The binder covers a surface of the bacterial toxin RelE where a strand near the N-terminus runs into a short helix, flanked by a second helix and further strands. It is an antibody Fv with a heavy chain (HC) and a light chain (LC). Nothing here has been made or tested: all structures and binding effects are predictions.

Target: MSRWRIEFDDRAAKQFRRLGVVDQKRVRSFLDDRVLQSDDPRVLGKSLSGPMAGLWRYRVGDLRIVVRIEHDVLVVYVVAIDDRSRVYR

Starting binder: VH: EVQLVESGGGLVQPGGSLRLSCAASGFTFSDYSMHWVRQAPGKGLEWVAYISTDGSSTSYADSVKGRFTISADTSKNTAYLQMNSLRAEDTAVYYCARKHISYLFGKYALTFGRLDYWGQGTLVTVSS VL: DIQMTQSPSSLSASVGDRVTITCRASQSILNSLAWYQQKPGKAPKLLIYSADDLQSGVPSRFSGSRSGTDFTLTISSLQPEDFATYYCQQYISFPITFGQGTKVEIK

Folding the sequences together gives this model.
Amino acid sequence: MSRWRIEFDDRAAKQFRRLGVVDQKRVRSFLDDRVLQSDDPRVLGKSLSGPMAGLWRYRVGDLRIVVRIEHDVLVVYVVAIDDRSRVYR
Amino acid sequence: EVQLVESGGGLVQPGGSLRLSCAASGFTFSDYSMHWVRQAPGKGLEWVAYISTDGSSTSYADSVKGRFTISADTSKNTAYLQMNSLRAEDTAVYYCARKHISYLFGKYALTFGRLDYWGQGTLVTVSS
Amino acid sequence: DIQMTQSPSSLSASVGDRVTITCRASQSILNSLAWYQQKPGKAPKLLIYSADDLQSGVPSRFSGSRSGTDFTLTISSLQPEDFATYYCQQYISFPITFGQGTKVEIK
Repeated sequence: MSRWRIEFDDRAAKQFRRLGVVDQKRVRSFLDDRVLQSDDPRVLGKSLSGPMAGLWRYRVGDLRIVVRIEHDVLVVYVVAIDDRSRVYR
Repeated sequence: EVQLVESGGGLVQPGGSLRLSCAASGFTFSDYSMHWVRQAPGKGLEWVAYISTDGSSTSYADSVKGRFTISADTSKNTAYLQMNSLRAEDTAVYYCARKHISYLFGKYALTFGRLDYWGQGTLVTVSS
Repeated sequence: DIQMTQSPSSLSASVGDRVTITCRASQSILNSLAWYQQKPGKAPKLLIYSADDLQSGVPSRFSGSRSGTDFTLTISSLQPEDFATYYCQQYISFPITFGQGTKVEIK
């Protein structure tokens, strides 16, 4: 069984709260039903490169969830949530 | 009043062991993860170790892996650093520091990601 | 590991001066950066978190900013109690890393 936890950066939490209700539900369902249930949350996303090297991203509809995956401590650290055109900025 | 009080430092020979304590008061201990950060004389800050609020996760700097063990006893509001196989380069003031954890919807931690309170430190000197 | 490079390593300034200290991350850390003040013989004190958020109880003359991987701590009008060493710290990933420090001395 996965023992992964999810933590939110303060800015990512603000970004989450600005989402519409439908998008909030989609993000929560993905985090609860996919990420927290996964033995390895890396398989659910893609690693980023260039200036964003060391981070990962998930897709939830038109949204992107940018995370740091800390395997040694089993934490998915959410650092950004936004539309794909803005989230990498 | 928030307090973090480190103790257990002293002079030890290379290869020896010490156990540092960090006694906490004035806040809900289980709402914080605990860190150890050290500072060699005249040098900058180096992060050493982390323990999660429930004690289930730990992380260490490469320079101390396999030699140091962080732990916590929530019934005593105290974090510990067991230091084994000490080397001269471990000579430093050792600070404990806390990181606040809160939760979004009672489930996802809202980490502020900062060490918002530090103890005054305890000196460890490793010398022949 | 993410390296934090601070500049300058030291500076001399007079009371009332505007002081700027910079910190560069070796890769993107988004806004996951804190600034600490440390006076001789004392523990570090948190000043700024999330790159530009002021910690409670810290005077408003302190401010932070970010441009990409470059971060700046500014003291708008230096006070006698501000002579100290300042450290930046990234907290996006383990190992947590600090800049090497900037010592601010009285001219």

Numbering is sequential along each chain, and residues without an HC or LC label belong to RelE. Initially, CDR-H3 pairs with the backbone of Ile6 and Phe8, while LC loops cover Arg11, Met52, Leu55 and Val79. Each design is compared with the template, the best binder so far.

## Design 1: HC 107 and LC 31

Q: Consider HC lysine 107 to tyrosine with LC asparagine 31 to tyrosine. The lysine forms a salt bridge with Asp32, and the asparagine rests against Arg11. Do the mutations raise, lower or preserve binding?

A: They raise predicted binding, and both enter the template. HC Tyr107 gives up the bridge and only grazes Leu36, while LC Tyr31 lies against Arg11. An aromatic ring may suit that arginine's flat, charged group, but neither mutation is tried alone.

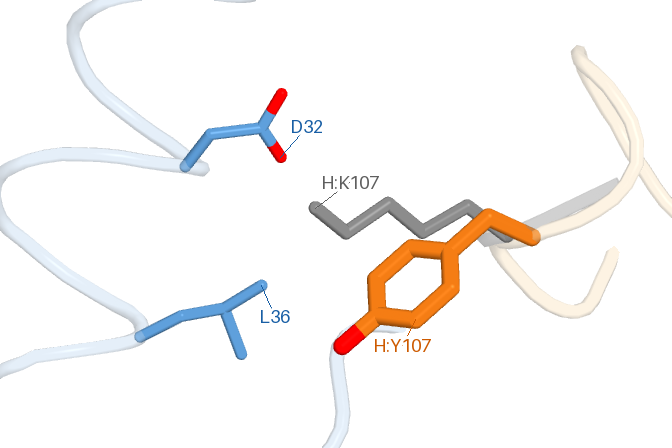
HC lysine 107 to tyrosine near Asp32 and Leu36, with the old side chain gray, the new one orange and target residues blue. The close-ups each come from a single predicted structure, whose polar contacts are dashed; the text goes by what most predictions agree on, which may be fewer bonds.

## Design 2: HC 109

Q: HC Ala109 touches Glu7 and makes backbone hydrogen bonds with Ile6 and Phe8. Is binding lost with HC alanine 109 to aspartate?

A: No, it is predicted to be preserved, and the template stays. The backbone bonds persist. A new salt bridge with Arg5 may be offset by repulsion from Glu7.

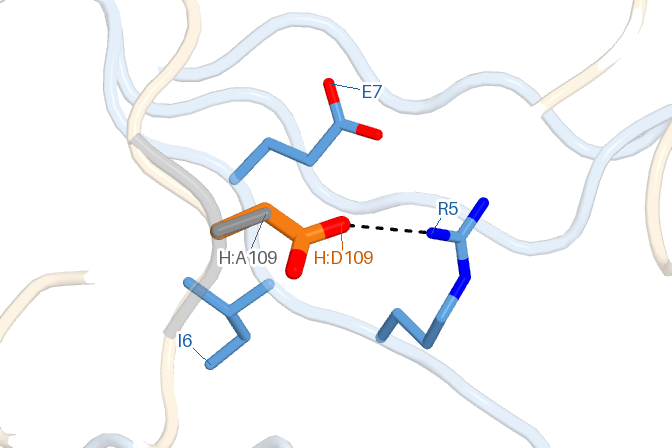
HC alanine 109 to aspartate, with Arg5, Ile6 and Glu7.

## Design 3: HC 108, HC 110 and LC 94

Q: HC Tyr108 contacts Ile6, Phe8, Leu31 and Asp32; HC Leu110 contacts Phe8, Asp10 and Ala13; LC Phe94 contacts Glu70. Would HC tyrosine 108 to serine, HC leucine 110 to alanine and LC phenylalanine 94 to serine be worth keeping?

A: Not especially; modelled binding barely changes. LC Ser94 loses hold of the target, but both new HC residues bond to the Phe8 backbone in place of HC Ala109. This rearrangement may compensate for the smaller side chains.

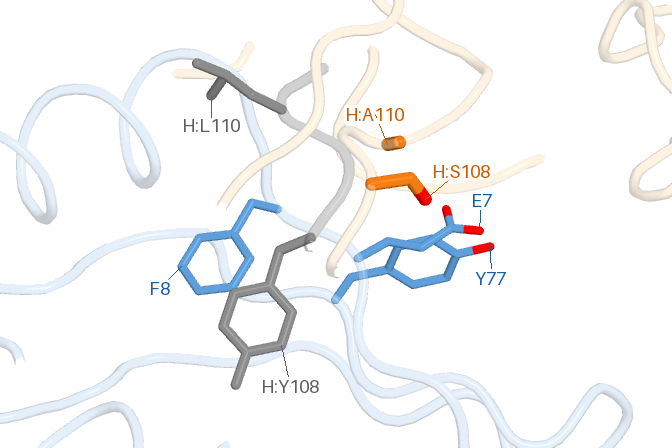
HC tyrosine 108 to serine and leucine 110 to alanine near Glu7, Phe8 and Tyr77, with the old binder overlaid on the new pose.

## Design 4: HC 109 and LC 32

Q: HC Ala109 lies along the strand at Glu7, and LC Ser32 grazes Asp9. Do HC alanine 109 to arginine and LC serine 32 to arginine weaken or strengthen the grip?

A: They greatly weaken the predicted grip, and no reliable bound arrangement emerges. Two long, charged side chains may be too much where small ones sat.

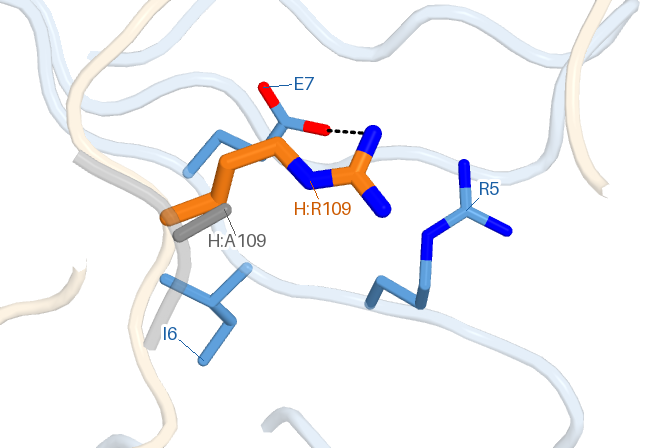
HC alanine 109 to arginine, with Arg5, Ile6 and Glu7.

## Design 5: HC 108, 112 and 114

Q: Consider HC tyrosine 108 to asparagine, phenylalanine 112 to valine and arginine 114 to proline. The tyrosine covers the patch around Leu31, the phenylalanine touches Asp10, and the arginine pairs with Asp10's charge. Does binding rise, fall or hold?

A: It is predicted to fall. HC Asn108 and HC Pro114 make only glancing contact, and HC Val112 meets Tyr77. Since Design 3 tolerates losing the tyrosine, the lost arginine or proline's backbone constraint may matter more.

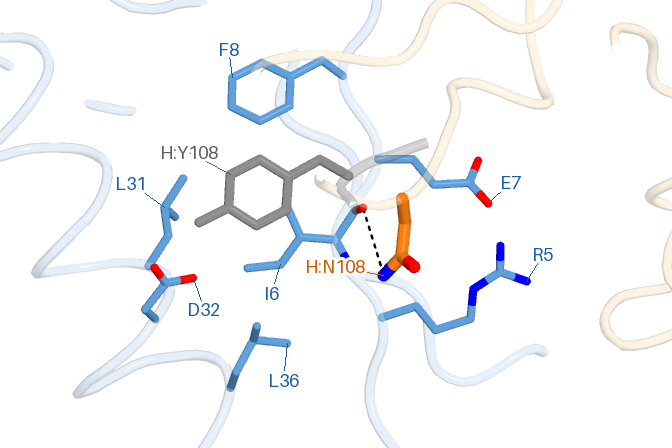
HC tyrosine 108 to asparagine, with Ile6, Phe8, Leu31 and Asp32.

## Design 6: HC 58, HC 111 and LC 49

Q: HC Thr111 hydrogen-bonds to Glu7 and the backbone of Phe8 and Asp10. HC Thr58 skims Val73, and framework LC Tyr49 skims Asp10. Is binding lost with HC threonine 58 to tryptophan, HC threonine 111 to glutamate and LC tyrosine 49 to lysine?

A: Yes, computed binding declines sharply. HC Trp58 adds no contact, LC Lys49 finds no partner, and HC Glu111 loses the hydrogen bonds. Its charge beside Asp9 and Asp10 is a plausible contributor.

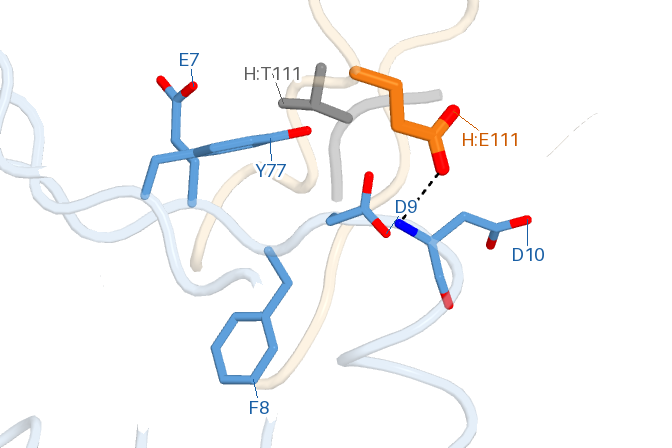
HC threonine 111 to glutamate, with Glu7, Phe8, Asp9 and Asp10.

## Design 7: LC 49

Q: LC Tyr49 only brushes Asp10. Would LC tyrosine 49 to leucine be worth keeping by itself?

A: No, predicted binding declines. Leucine brushes Asp10 too, and hydrogen bonds even appear elsewhere, so the contacts do not explain the loss.

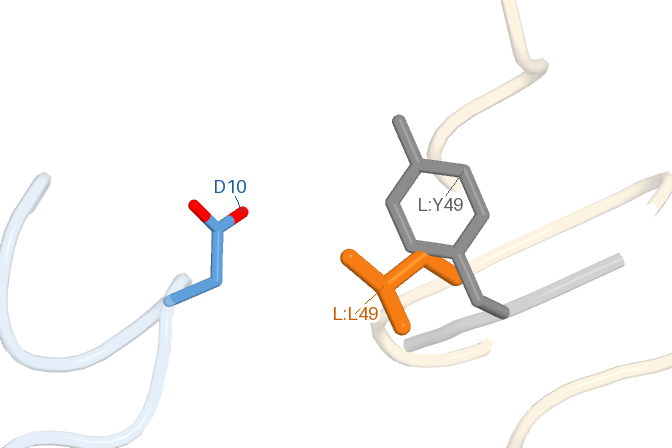
LC tyrosine 49 to leucine, with Asp10.

## Design 8: LC 31

Q: LC Tyr31, in CDR-L1, lies against Arg11. Does LC tyrosine 31 to isoleucine weaken or strengthen the grip?

A: It greatly weakens the modelled grip. Isoleucine still touches Arg11, but the salt bridge from LC Asp52 to that arginine disappears. Hydrophobic bulk seems insufficient; the ring may offer a cation–π attraction that positions Arg11.

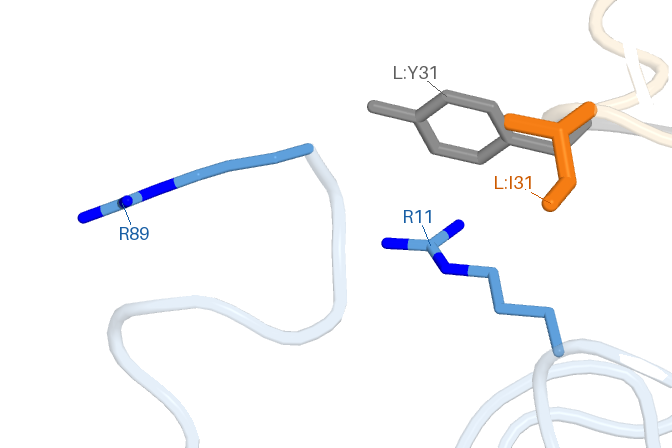
LC tyrosine 31 to isoleucine, with Arg11 and Arg89.

## Design 9: LC 50 and 91

Q: Consider LC serine 50 to proline and tyrosine 91 to histidine. The serine hydrogen-bonds to Asp10, and the tyrosine lightly touches Asp9 and Tyr77. Is binding raised, lowered or preserved?

A: Predicted binding is much lower. LC His91 skims Tyr77, LC Pro50 loses contact, and CDR-H3 sheds backbone bonds to Ile6 and Asp10. Proline cannot donate a hydrogen bond, which may account for part of the loss.

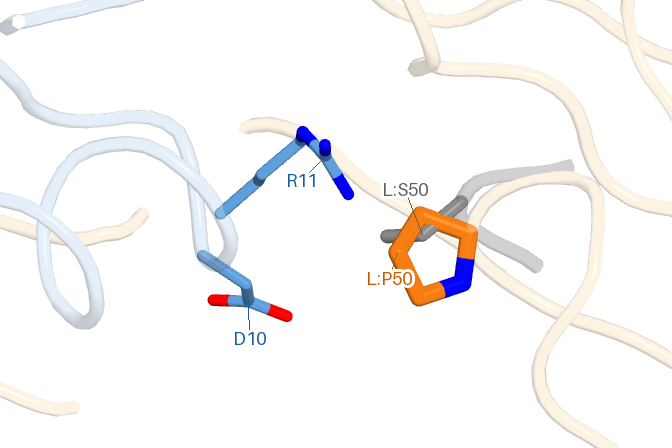
LC serine 50 to proline, with Asp10 and Arg11.

## Design 10: HC 57, 110 and 114

Q: HC Ser57 hydrogen-bonds to Arg5, HC Leu110 rests on Phe8, Asp10 and Ala13, and HC Arg114 forms a salt bridge with Asp10. Is binding lost with HC serine 57 to threonine, leucine 110 to aspartate and arginine 114 to aspartate?

A: Yes, expected binding drops steeply, and the binder cannot be placed with confidence. Asp10 probably repels the new aspartates, one of which also replaces a hydrophobic contact.

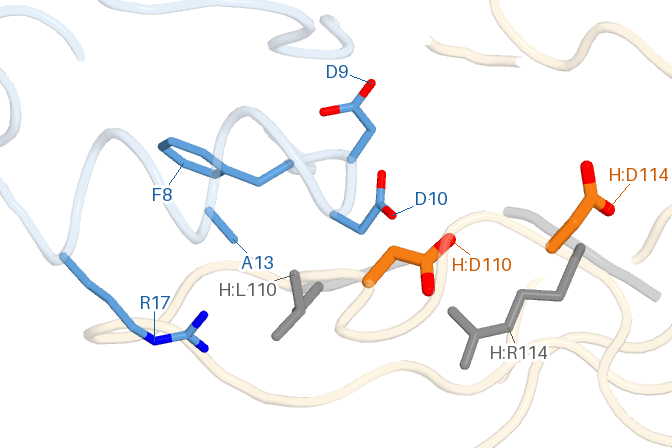
HC leucine 110 to aspartate and arginine 114 to aspartate, with Phe8, Asp10 and Ala13.

## Design 11: HC 107 and LC 94

Q: HC Tyr107 grazes Leu36, while LC Phe94 leans on Glu70 and bonds to it through the backbone. Would HC tyrosine 107 to leucine and LC phenylalanine 94 to valine be worth adopting?

A: No, computed binding declines. HC Leu107 hardly reaches Asp32, and LC Val94 hardly reaches Glu70. Either ring could matter, although Design 3 tolerates losing the phenylalanine.

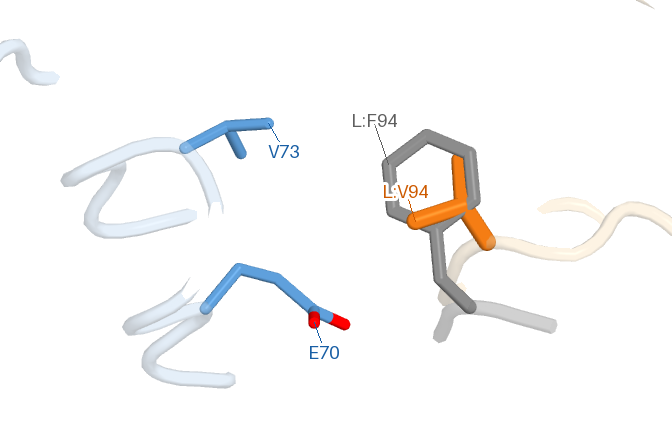
LC phenylalanine 94 to valine, with Glu70 and Val73.

## Design 12: LC 92

Q: LC Ile92, in CDR-L3, sits against Leu55 and Val79. Does LC isoleucine 92 to serine loosen or tighten the grip?

A: It loosens the predicted grip. Serine gains a hydrogen bond to Arg68, which apparently does not repay the lost hydrophobic packing.

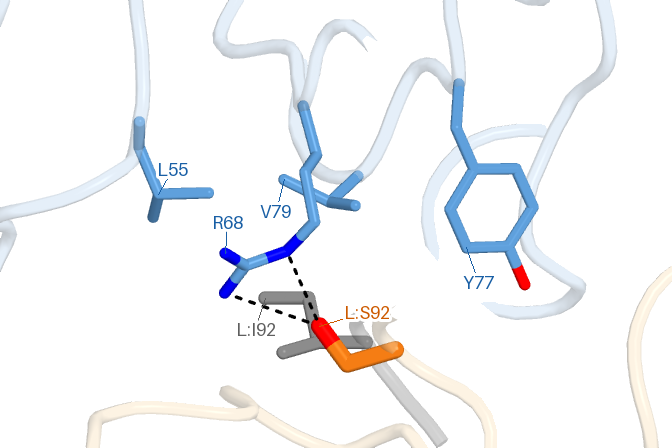
LC isoleucine 92 to serine, with Leu55, Arg68, Tyr77 and Val79.

## Design 13: HC 52, HC 104 and LC 32

Q: Consider HC serine 52 to arginine, HC leucine 104 to phenylalanine and LC serine 32 to valine. HC Ser52 has no lasting contact, HC Leu104 touches Phe8, and LC Ser32 grazes Asp9. Does binding rise, fall or hold?

A: It is predicted to rise, and all three join the template. HC Arg52 forms a salt bridge with Glu7, despite nearby Arg5. HC Phe104 spans Phe8, Ala13, Phe16 and Arg17, while LC Val32 meets Asp9, Tyr77 and Val79. Charge pairing and fuller packing may both help, in unknown shares.

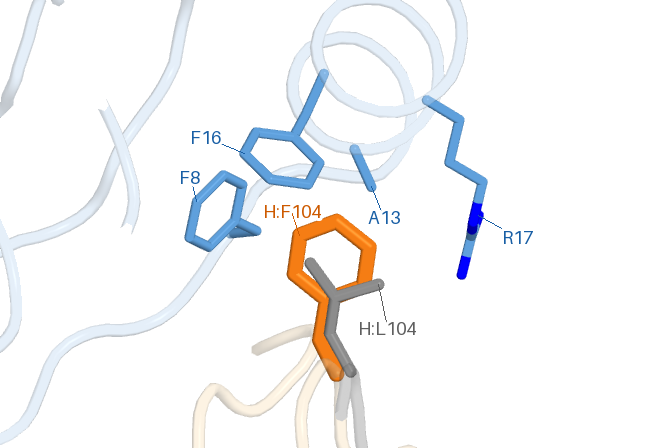
HC leucine 104 to phenylalanine, with Phe8, Ala13, Phe16 and Arg17.

## Design 14: HC 57 and LC 49

Q: HC Ser57 now skims Val73, and LC Tyr49 rests on Asp10. Is binding lost with HC serine 57 to glycine and LC tyrosine 49 to leucine?

A: Yes, modelled binding declines. The glycine has no stable contact, and the leucine still meets Asp10. The result echoes Design 7, again with little explanation in the contacts.

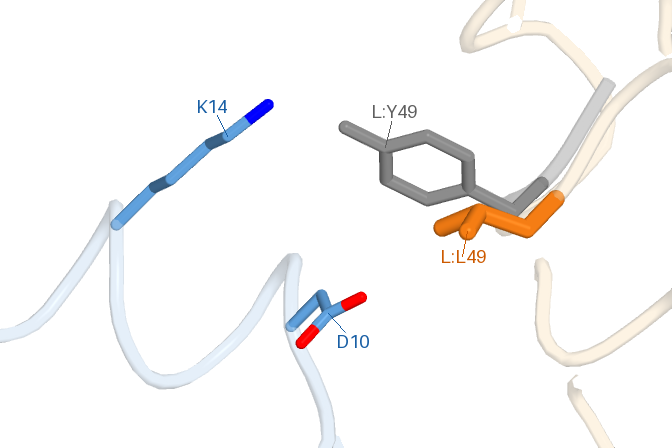
LC tyrosine 49 to leucine, with Asp10 and Lys14.

## Design 15: HC 111

Q: HC Thr111 touches Glu7 and hydrogen-bonds to it. Would HC threonine 111 to alanine be worth keeping?

A: Not especially; predicted binding barely moves, so threonine stays. Alanine still touches Glu7, suggesting that the hydrogen bond adds little.

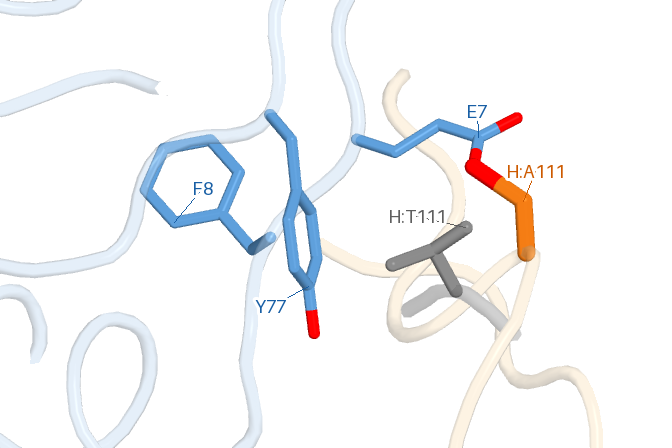
HC threonine 111 to alanine, with Glu7, Phe8 and Tyr77.

## Design 16: LC 50, 93 and 94

Q: LC Ser50 borders Asp9, Asp10 and Arg11, LC Ser93 touches Arg68, and LC Phe94 contacts Glu70 and Val73. Do LC serine 50 to lysine, serine 93 to aspartate and phenylalanine 94 to asparagine weaken or strengthen the grip?

A: They severely weaken the computed grip, leaving no trustworthy structure to inspect. The lysine may crowd its site, but that is conjecture.

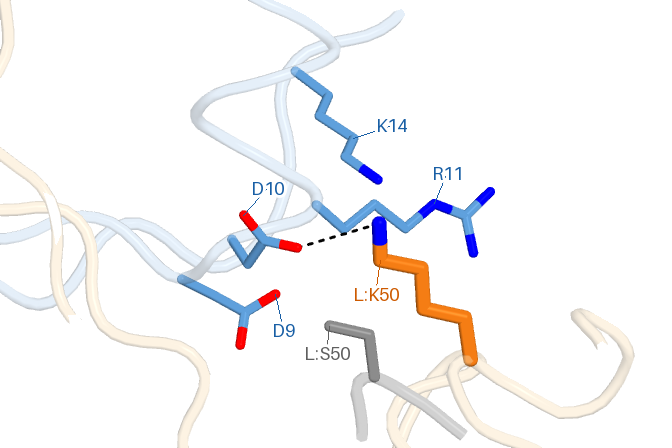
LC serine 50 to lysine, with Asp9, Asp10, Arg11 and Lys14.

## Design 17: HC 102

Q: Consider HC serine 102 to tyrosine, at a CDR-H3 position with no consistent target contact. Does it raise, lower or preserve binding?

A: It raises predicted binding and joins the template. HC Tyr102 hydrogen-bonds to Asp10, probably because its longer side chain carries a hydroxyl across a gap that serine cannot span.

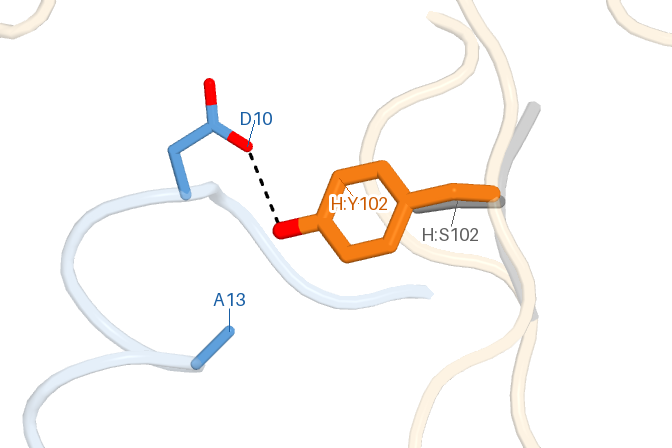
HC serine 102 to tyrosine, with Asp10 and Ala13.

## Design 18: HC 56, LC 30 and LC 50

Q: HC Ser56 brushes Arg5, LC Leu30 covers Met52, Leu55 and Val79, and LC Ser50 borders Asp9 through Arg11. Is binding lost with HC serine 56 to threonine, LC leucine 30 to threonine and LC serine 50 to tyrosine?

A: Yes, predicted binding falls sharply, with no dependable placement of the binder. Lost hydrophobic cover at LC 30 and crowding at LC 50 are both plausible causes.

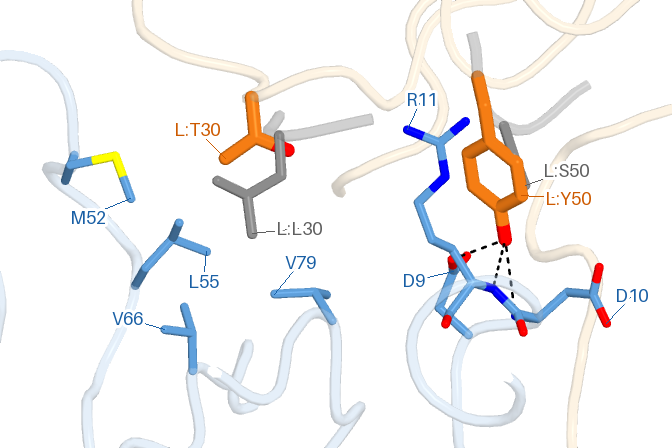
LC serine 50 to tyrosine and leucine 30 to threonine, with Asp10, Arg11, Met52, Leu55 and Val79.

## What RelE wants from a binder

Design 17 is the best overall, with predicted binding far better than at the start. It carries the new residues HC Arg52, HC Tyr102, HC Phe104, HC Tyr107, LC Tyr31 and LC Val32.

Final binder: VH: EVQLVESGGGLVQPGGSLRLSCAASGFTFSDYSMHWVRQAPGKGLEWVAYIRTDGSSTSYADSVKGRFTISADTSKNTAYLQMNSLRAEDTAVYYCARKHIYYFFGYYALTFGRLDYWGQGTLVTVSS VL: DIQMTQSPSSLSASVGDRVTITCRASQSILYVLAWYQQKPGKAPKLLIYSADDLQSGVPSRFSGSRSGTDFTLTISSLQPEDFATYYCQQYISFPITFGQGTKVEIK

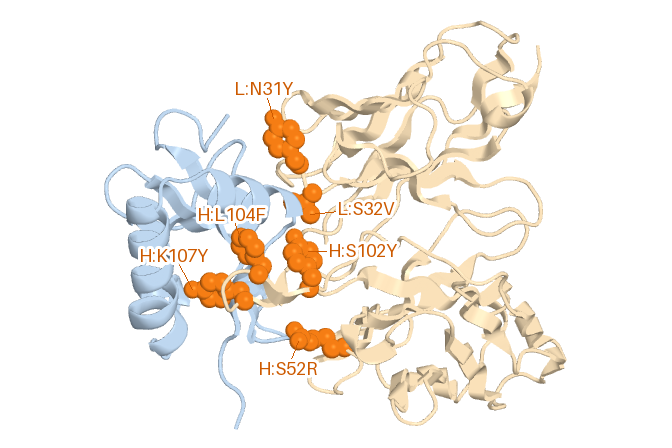
The final complex, with RelE pale blue, the binder pale orange and side chains that differ from the start as orange spheres.

The predictions favor a CDR-H3 that pairs with the Phe8 backbone and spreads aromatic rings over the neighboring surface. In the final model, HC Phe104 and HC Phe105 cover Phe16, HC Phe112 lies on Val75 and Tyr77, and HC Tyr107 fills the Ile6, Phe8 and Leu31 patch first held by HC Tyr108. Aliphatic side chains at LC 30, 32 and 92 suit the patch around Val79.

On the short helix, the predictions favor matched partners: HC Tyr102 and HC Arg114 for Asp10, LC Tyr31 and LC Asp52 for Arg11, and LC Asp53 for Lys14. Single mutations give the clearest support to tyrosine at HC 102, LC 31 and LC 49, and to isoleucine at LC 92.

They disfavor acidic residues near Asp9 and Asp10, arginines together at HC 109 and LC 32, and proline or large side chains at LC 50, although these warnings all come from combined mutations.